Fitting a nanobody to a strand edge on Cse60

An exposed beta strand offers a binder a row of backbone hydrogen bonds, but almost any extended chain can make those, so specificity has to come from side chains. On Cse60, a sporulation protein from unclassified Candidatus Sumerlaeota, such a strand lies beside a helix, with greasy and charged groups close together for a nanobody to accommodate.

The target sequence, possibly one domain of the protein, is: MNINDDDKIVVSILTAGDEASLEEKINNYLRNNPDKVLVAMQLEQVEYHARTGVVDFGLLVIMTMKIKK

The starting nanobody is: QVQLVESGGGSVQAGGSLRLSCAASGKTSSIKSMGWFRQAPGKEREGVAALFVGFSFTYYADSVKGRFTVSLDNAKNTVYLQMNSLKPEDTALYYCAANTSRYVKILSDGGYDYWGQGTQVTVSA

Co-folded model of the target and the binder:
């Protein structure tokens, strides 16, 4: 049975509490996935609501990846 | 409208360095990300480096990673490409590009809304 690499799209969502932590997670993902190419990115700021009523902010990135041939 | 003007191109021997500049004017507050592209004669235009305005993430093509650095001077609305350890295969017309959407196709021609005229970089052996 032959298994071929096709143009497959994978979406990865990463979150962090600040820009530096998110950048580290993105770079770690890329390093750990050398078979994938980052083709698109969307960065969002998100709100987290604790039971205490405290509002925290975070970052979320949606990364669209393509698997290399 | 956004206008982009590249400068800083020239000729250099292999192993040398150049710094390209891209000055943005117009509705520059609408820019969400910027990138550098290059096109050698007879080849398709390829993405080189990208950055996001207001976020410290930068992304590089494998062929230039570790040699090229993209940066932004927000006060001057100018993005730079520092090119070190230049090789003859870096010879190309270099373009600056800008995107105004929160969604960006990284280092893809179709991911950028505005383009400069290009600046020539020639690296001799």
């Amino acid at each position: 049975m032959n298994i071929n690499d096709d143009d497959k799209i994978v979406v990865s969502i990463l979150t962090a509490g600040d820009e530096a932590s998110l950048e580290e997670k993105i770079n770690n993902y890329l390093r750990n996935n050398p078979d994938k190419v980052l083709v698109a990115m969307q960065l969002e700021q998100v709100e987290y609501h604790a039971r205490t009523g405290v509002v925290d902010f975070g970052l979320l990135v949606i990364m669209t990846m393509k698997i290399k041939k | 409208q956004v206008q982009l003007v590249e400068s800083g191109g020239g000729s250099v021997q292999a192993g040398g360095s150049l710094r390209l500049s891209c000055a943005a004017s117009g509705k520059t507050s609408s820019i969400k990300s910027m990138g550098w592209f290059r096109q050698a004669p007879g080849k398709e235009r390829e993405g080189v480096a990208a950055l996001f305005v207001g976020f410290s993430f930068t992304y590089y093509a494998d062929s230039v990673k570790g040699r090229f650095t993209v940066s932004l001077d927000n006060a001057k609305n100018t993005v730079y490409l520092q090119m070190n350890s230049l090789k003859p295969e870096d010879t190309a017309l270099y373009y600056c590009a800008a995107n105004t959407s929160r969604y960006v196709k990284i280092l893809s021609d179709g991911g950028y809304d505005y383009w400069g005229q290009g600046t020539q970089v020639t690296v001799s052996a």

Numbering runs sequentially along each chain, with no antibody scheme. All structures and effects here are computed, and none has been confirmed by experiment.

At the start, the binder's CDR3 pairs with the target strand, Val104 bonding to the backbone of Met41 and Ile106 to that of Val39. In CDR2, Phe52, Phe55, Phe57 and Tyr59 cover the neighbouring strand and helix side chains. Each mutant is compared with the baseline, the best design so far. Mutations are always in the binder, and the residues they contact are the target's.

Changing Arg102 to Lys in CDR3 is predicted to be tolerated, with no real gain or loss. Both side chains form a salt bridge with Glu44, so either positive group seems to serve. The baseline keeps Arg.

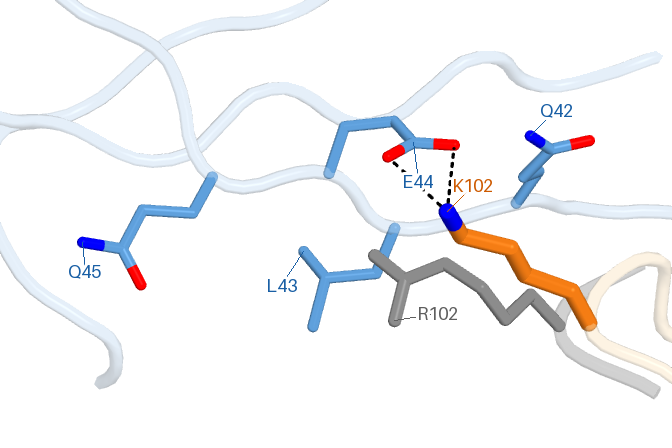
Arg102 to Lys near target Gln42 to Gln45, with the old side chain gray, the new one orange and target residues blue. Throughout, dashed lines are the polar contacts of just the one model drawn; some don't hold up in repeat predictions, and the text doesn't count them.

Tyr59 to Arg, in CDR2, is predicted to be damaging. The tyrosine rests on Leu30 and Leu38, whereas the mutant has no reliable placement. A flexible, charged chain is probably a poor cover for two leucines.

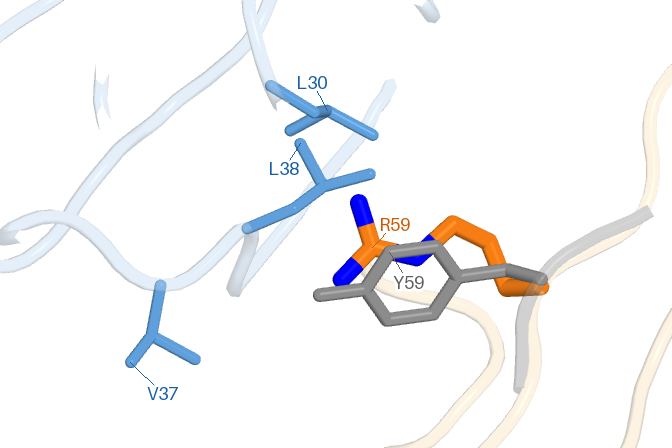
Tyr59 to Arg, overlaid on the earlier pose, with target Leu30, Val37 and Leu38.

Together, Phe55 to Tyr and Val104 to Ile are predicted to be damaging. Phe55 had touched Glu19, Leu22, Ile26 and Leu43, and Val104 had lain against Met41, but the binding mode is now uncertain. Either the added hydroxyl or the extra carbon could be responsible.

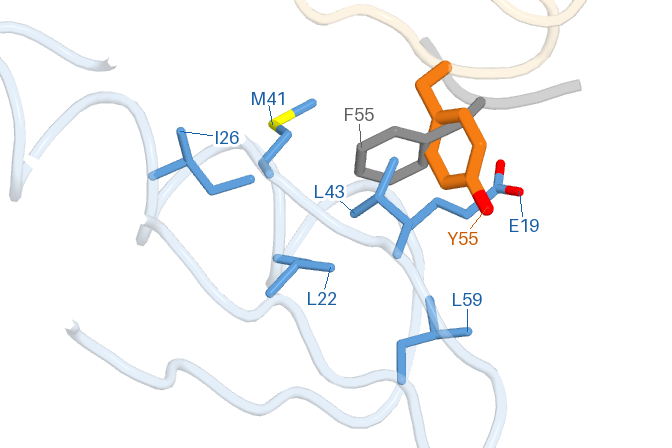
Phe55 to Tyr among target Glu19, Leu22, Ile26, Met41, Leu43 and Leu59.

Pairing Phe55 to Ile with Arg102 to Ser is predicted to be advantageous, and this becomes the baseline. Ile55 keeps only Glu19 and Leu43. Ser102 trades the salt bridge for a hydrogen bond to Glu44 and adds a backbone bond with Leu43, extending the strand pairing. Elsewhere in the binder, Tyr103 gains Gln42, Ser56 loses its bond to Glu23, and Ile106 stops packing on Val39. Longer pairing may outweigh the losses, but neither mutation can be credited alone.

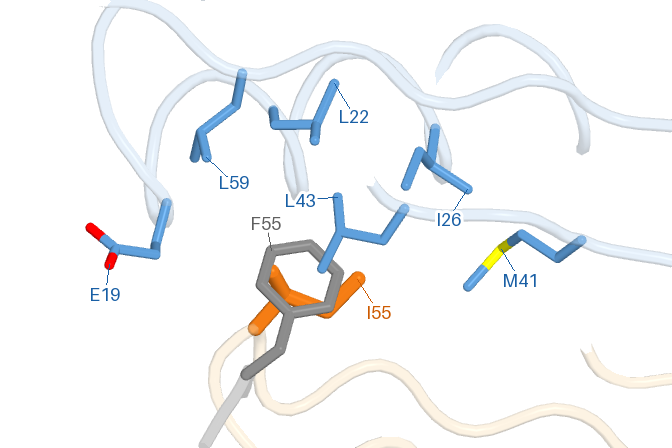
Phe55 to Ile with target Glu19, Leu22, Ile26, Met41, Leu43 and Leu59.

Leu107 to Ile, in CDR3, is predicted to be severely damaging. Leu107 makes a backbone hydrogen bond with Met1, and the mutant cannot be placed with confidence. Branching closer to the backbone may disturb the loop, though the contacts do not explain so large an effect.

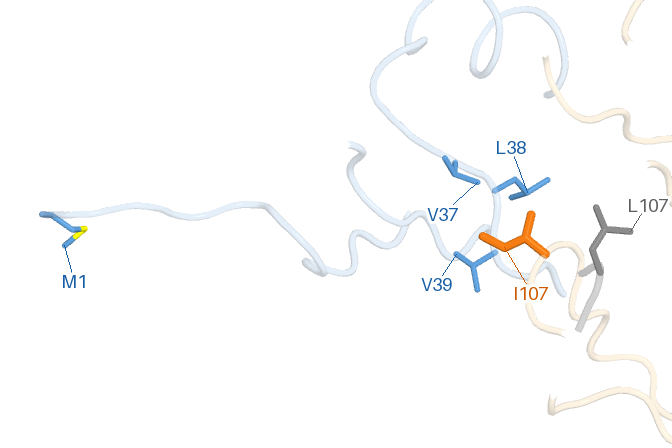
Leu107 to Ile beside target Met1, Val37, Leu38 and Val39.

Combining Phe57 to Leu with Tyr103 to Val is also predicted to be very damaging. Phe57 had spanned Ile26, Asn27, Leu30, Leu38 and Met41, while Tyr103 covered Ala40 and Gln42. With both rings gone no dependable pose remains, and their shares of the loss cannot be separated.

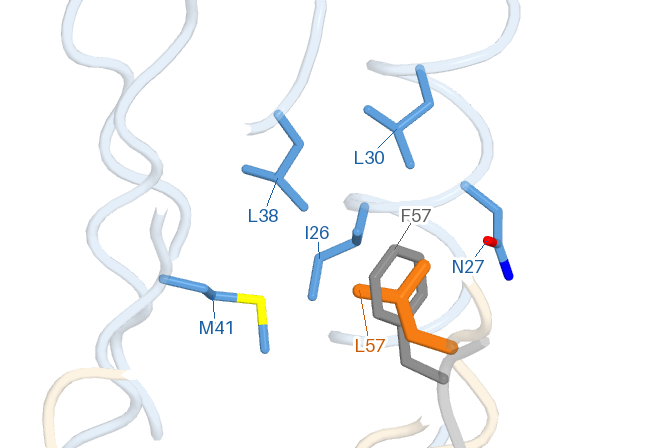
Phe57 to Leu with target Ile26, Asn27, Leu30, Leu38 and Met41.

On its own, Phe57 to His is predicted to be strongly damaging. The pose becomes uncertain even though a ring is kept. Histidine is smaller and more polar, which likely suits the largely hydrophobic patch between helix and strand poorly.

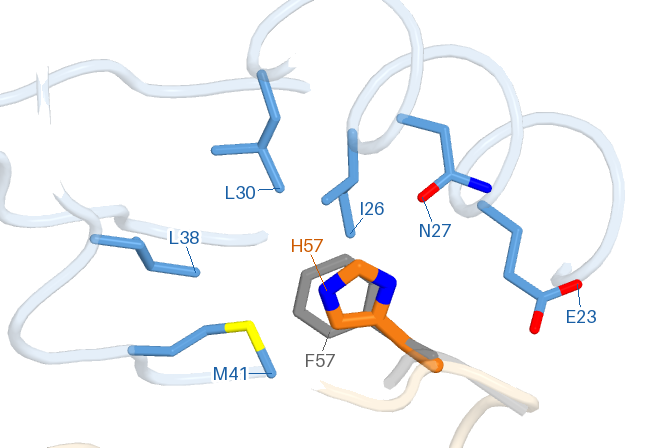
Phe57 to His with target Glu23, Ile26, Asn27, Leu30, Leu38 and Met41.

For Ser102 to Val, the prediction is damaging. Valine leans on Gln42 and makes neither of serine's bonds to Leu43 and Glu44. It has no hydroxyl to offer, and its branching may pull the backbone out of position.

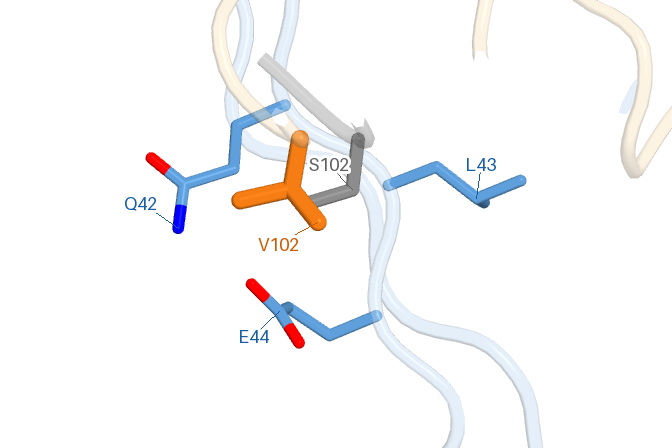
Ser102 to Val beside target Gln42, Leu43 and Glu44.

Ser108 to Pro, in CDR3, is predicted to be highly damaging. Serine only grazes Met1 and Asn2, yet the mutant finds no convincing pose. Proline restricts the backbone and removes an amide hydrogen, so altered loop shape is a plausible cause.

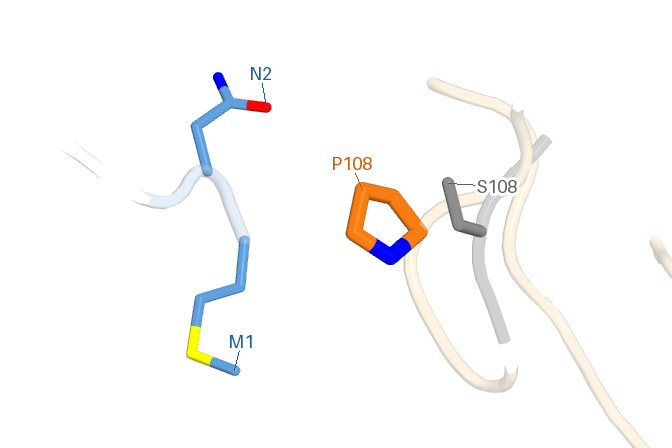
Ser108 to Pro near target Met1 and Asn2.

Trimming Tyr59 to Ala is predicted to be damaging. In this baseline the tyrosine both covers Leu30 and Leu38 and hydrogen-bonds to the Leu38 backbone. A methyl group is too short for either job, and the placement becomes unreliable. Together with the arginine result, this suggests the site wants a ring with a polar tip.

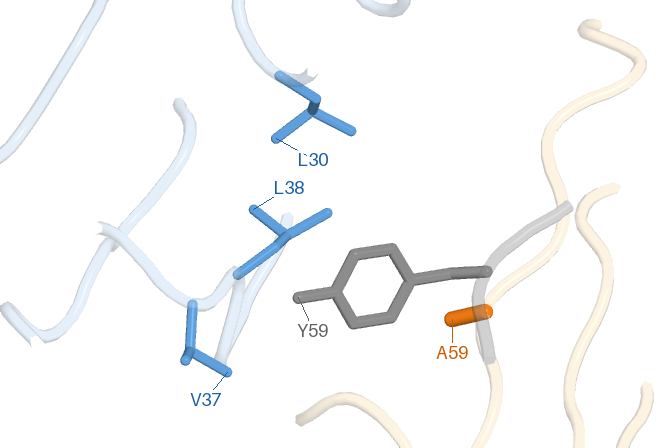
Tyr59 to Ala with target Leu30, Val37 and Leu38.

Val104 to Met comes out as damaging in the prediction. The backbone bond with Met41 survives and the binder's Ile106 even regains Val39, so the contacts leave the loss unexplained. Valine's greater preference for strand geometry may matter.

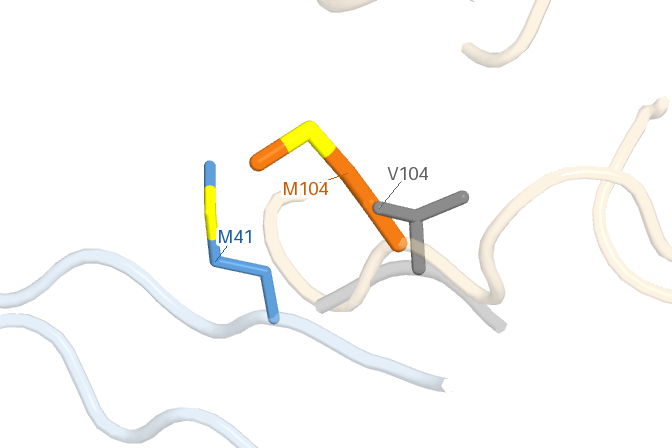
Val104 to Met next to target Met41.

Shortening Ile106 to Val is predicted to be highly advantageous, and the mutation is carried forward. Isoleucine touched Leu38, Ala40 and Met41, while valine touches Leu38, Val39 and Ala40, keeping the backbone bond to Val39. One carbon fewer may let the paired strands sit together more comfortably.

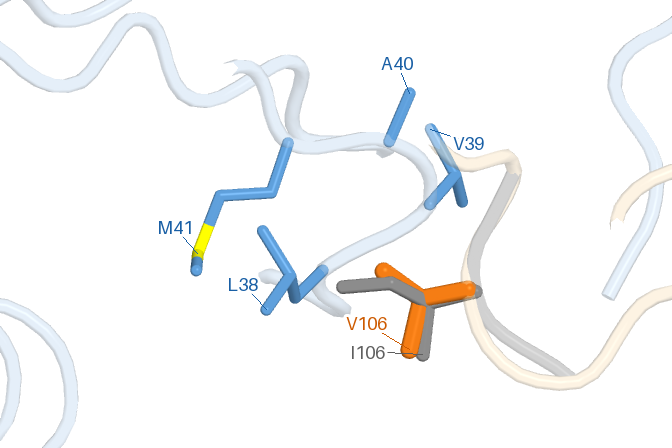
Ile106 to Val against target Leu38, Val39, Ala40 and Met41.

Reversing a CDR3 charge with Lys105 to Glu is predicted to be damaging. Lysine only brushed Val39 and Ala40, and glutamate forms a salt bridge with Lys36. However, the binder shifts and its Leu107 loses the backbone bond to Met1. The new ion pair apparently does not pay for the rearrangement.

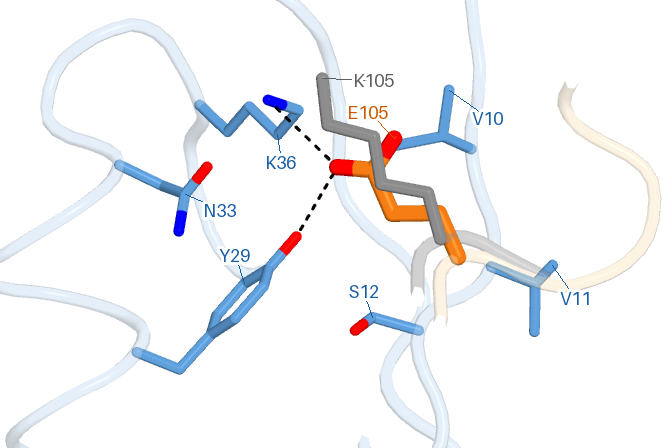
Lys105 to Glu, with the old binder overlaid on the new pose, and target Val10, Val11, Ser12, Tyr29, Asn33 and Lys36.

Ser102 to Tyr is predicted to be damaging too. The bonds to Leu43 and Glu44 give way to glancing contact with Met41, Gln42 and Leu43. Like valine, tyrosine seems unable to reproduce serine's close approach, even with a hydroxyl of its own.

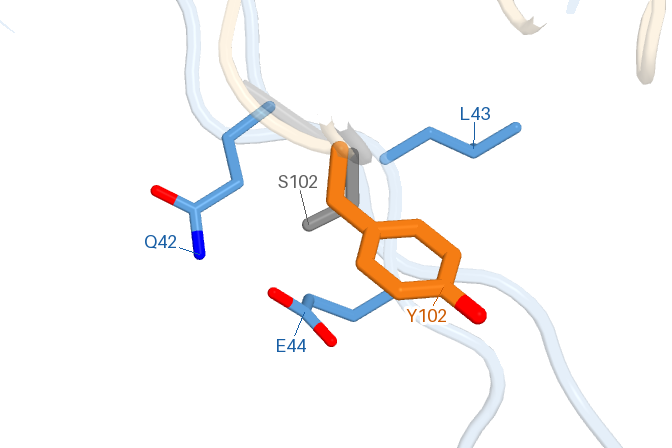
Ser102 to Tyr beside target Gln42, Leu43 and Glu44.

The prediction for Tyr103 to Ile is damaging. Isoleucine keeps Gln42 but loses Ala40, and the binder's Ser102 loses both its hydrogen bonds. The ring may therefore help hold its neighbour against the strand.

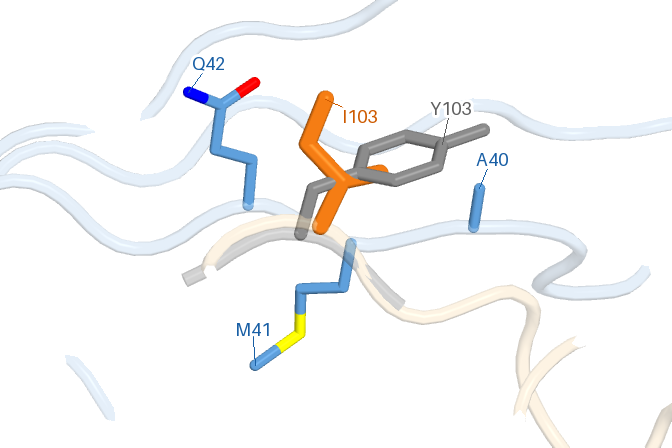
Tyr103 to Ile with target Ala40, Met41 and Gln42.

Making Ser102 to Asn and Val106 to Glu at once is predicted to be severely damaging. Both positions had paired with the strand, and no trustworthy pose remains. A carboxylate against Leu38, Val39 and Ala40 would likely be costly, but the asparagine may contribute as well.

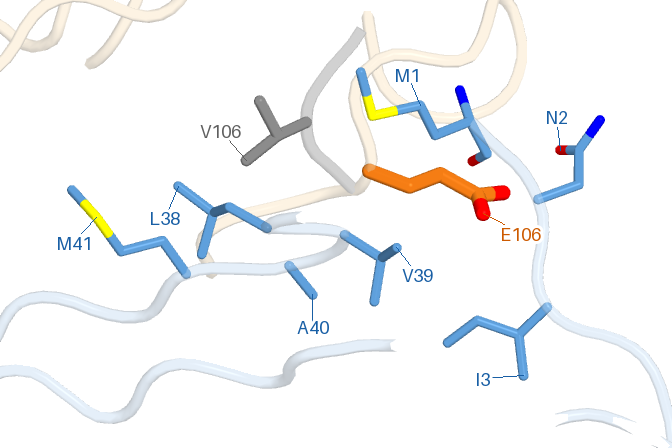
Val106 to Glu, overlaid on the earlier pose, with target Met1 to Ile3 and Leu38 to Met41.

Gly54 to Lys, in CDR2, is predicted to be advantageous and joins the baseline. Glycine scarcely reached Glu19. Lysine forms a salt bridge with it and packs against Leu43 and Leu59, a good match for a hydrocarbon chain ending in a positive charge.

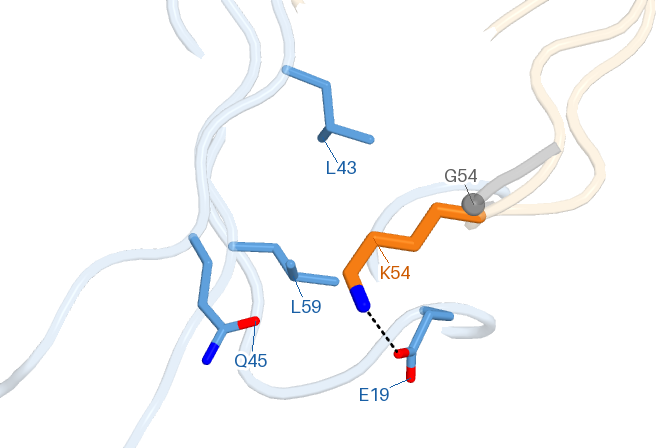
Gly54 to Lys with target Glu19, Leu43, Gln45 and Leu59.

The best design overall carries Gly54 to Lys, Phe55 to Ile, Arg102 to Ser and Ile106 to Val. It is predicted to bind far better than the start, with a confidently modelled interface that also includes a salt bridge from framework Asp62 to target Lys68.

Its sequence is: QVQLVESGGGSVQAGGSLRLSCAASGKTSSIKSMGWFRQAPGKEREGVAALFVKISFTYYADSVKGRFTVSLDNAKNTVYLQMNSLKPEDTALYYCAANTSSYVKVLSDGGYDYWGQGTQVTVSA

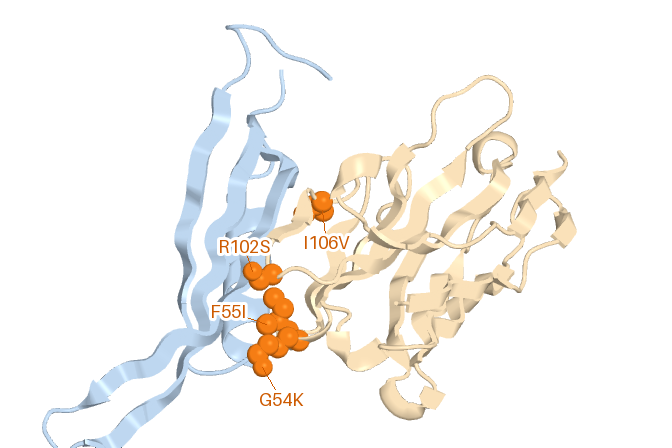
The final complex, target pale blue and binder pale orange, with side chains that differ from the start as orange spheres.

The predictions favor a binder that pairs its backbone with target Val39, Met41 and Leu43 using compact residues: a small polar Ser102 that also reaches Glu44, and valines at 104 and 106. They favor keeping rings at binder positions 57 and 59, over the patch around target Leu30 and Leu38, and at 103, over Ala40 and Gln42. Near target Glu19 and Leu43, a long, positive side chain suits binder position 54, with isoleucine acceptable at 55. They disfavor a polar ring at 57, arginine or alanine at 59, valine or tyrosine at 102, a longer chain at 104, an acid at 105, and branching or proline that may reshape the loop at 107 and 108.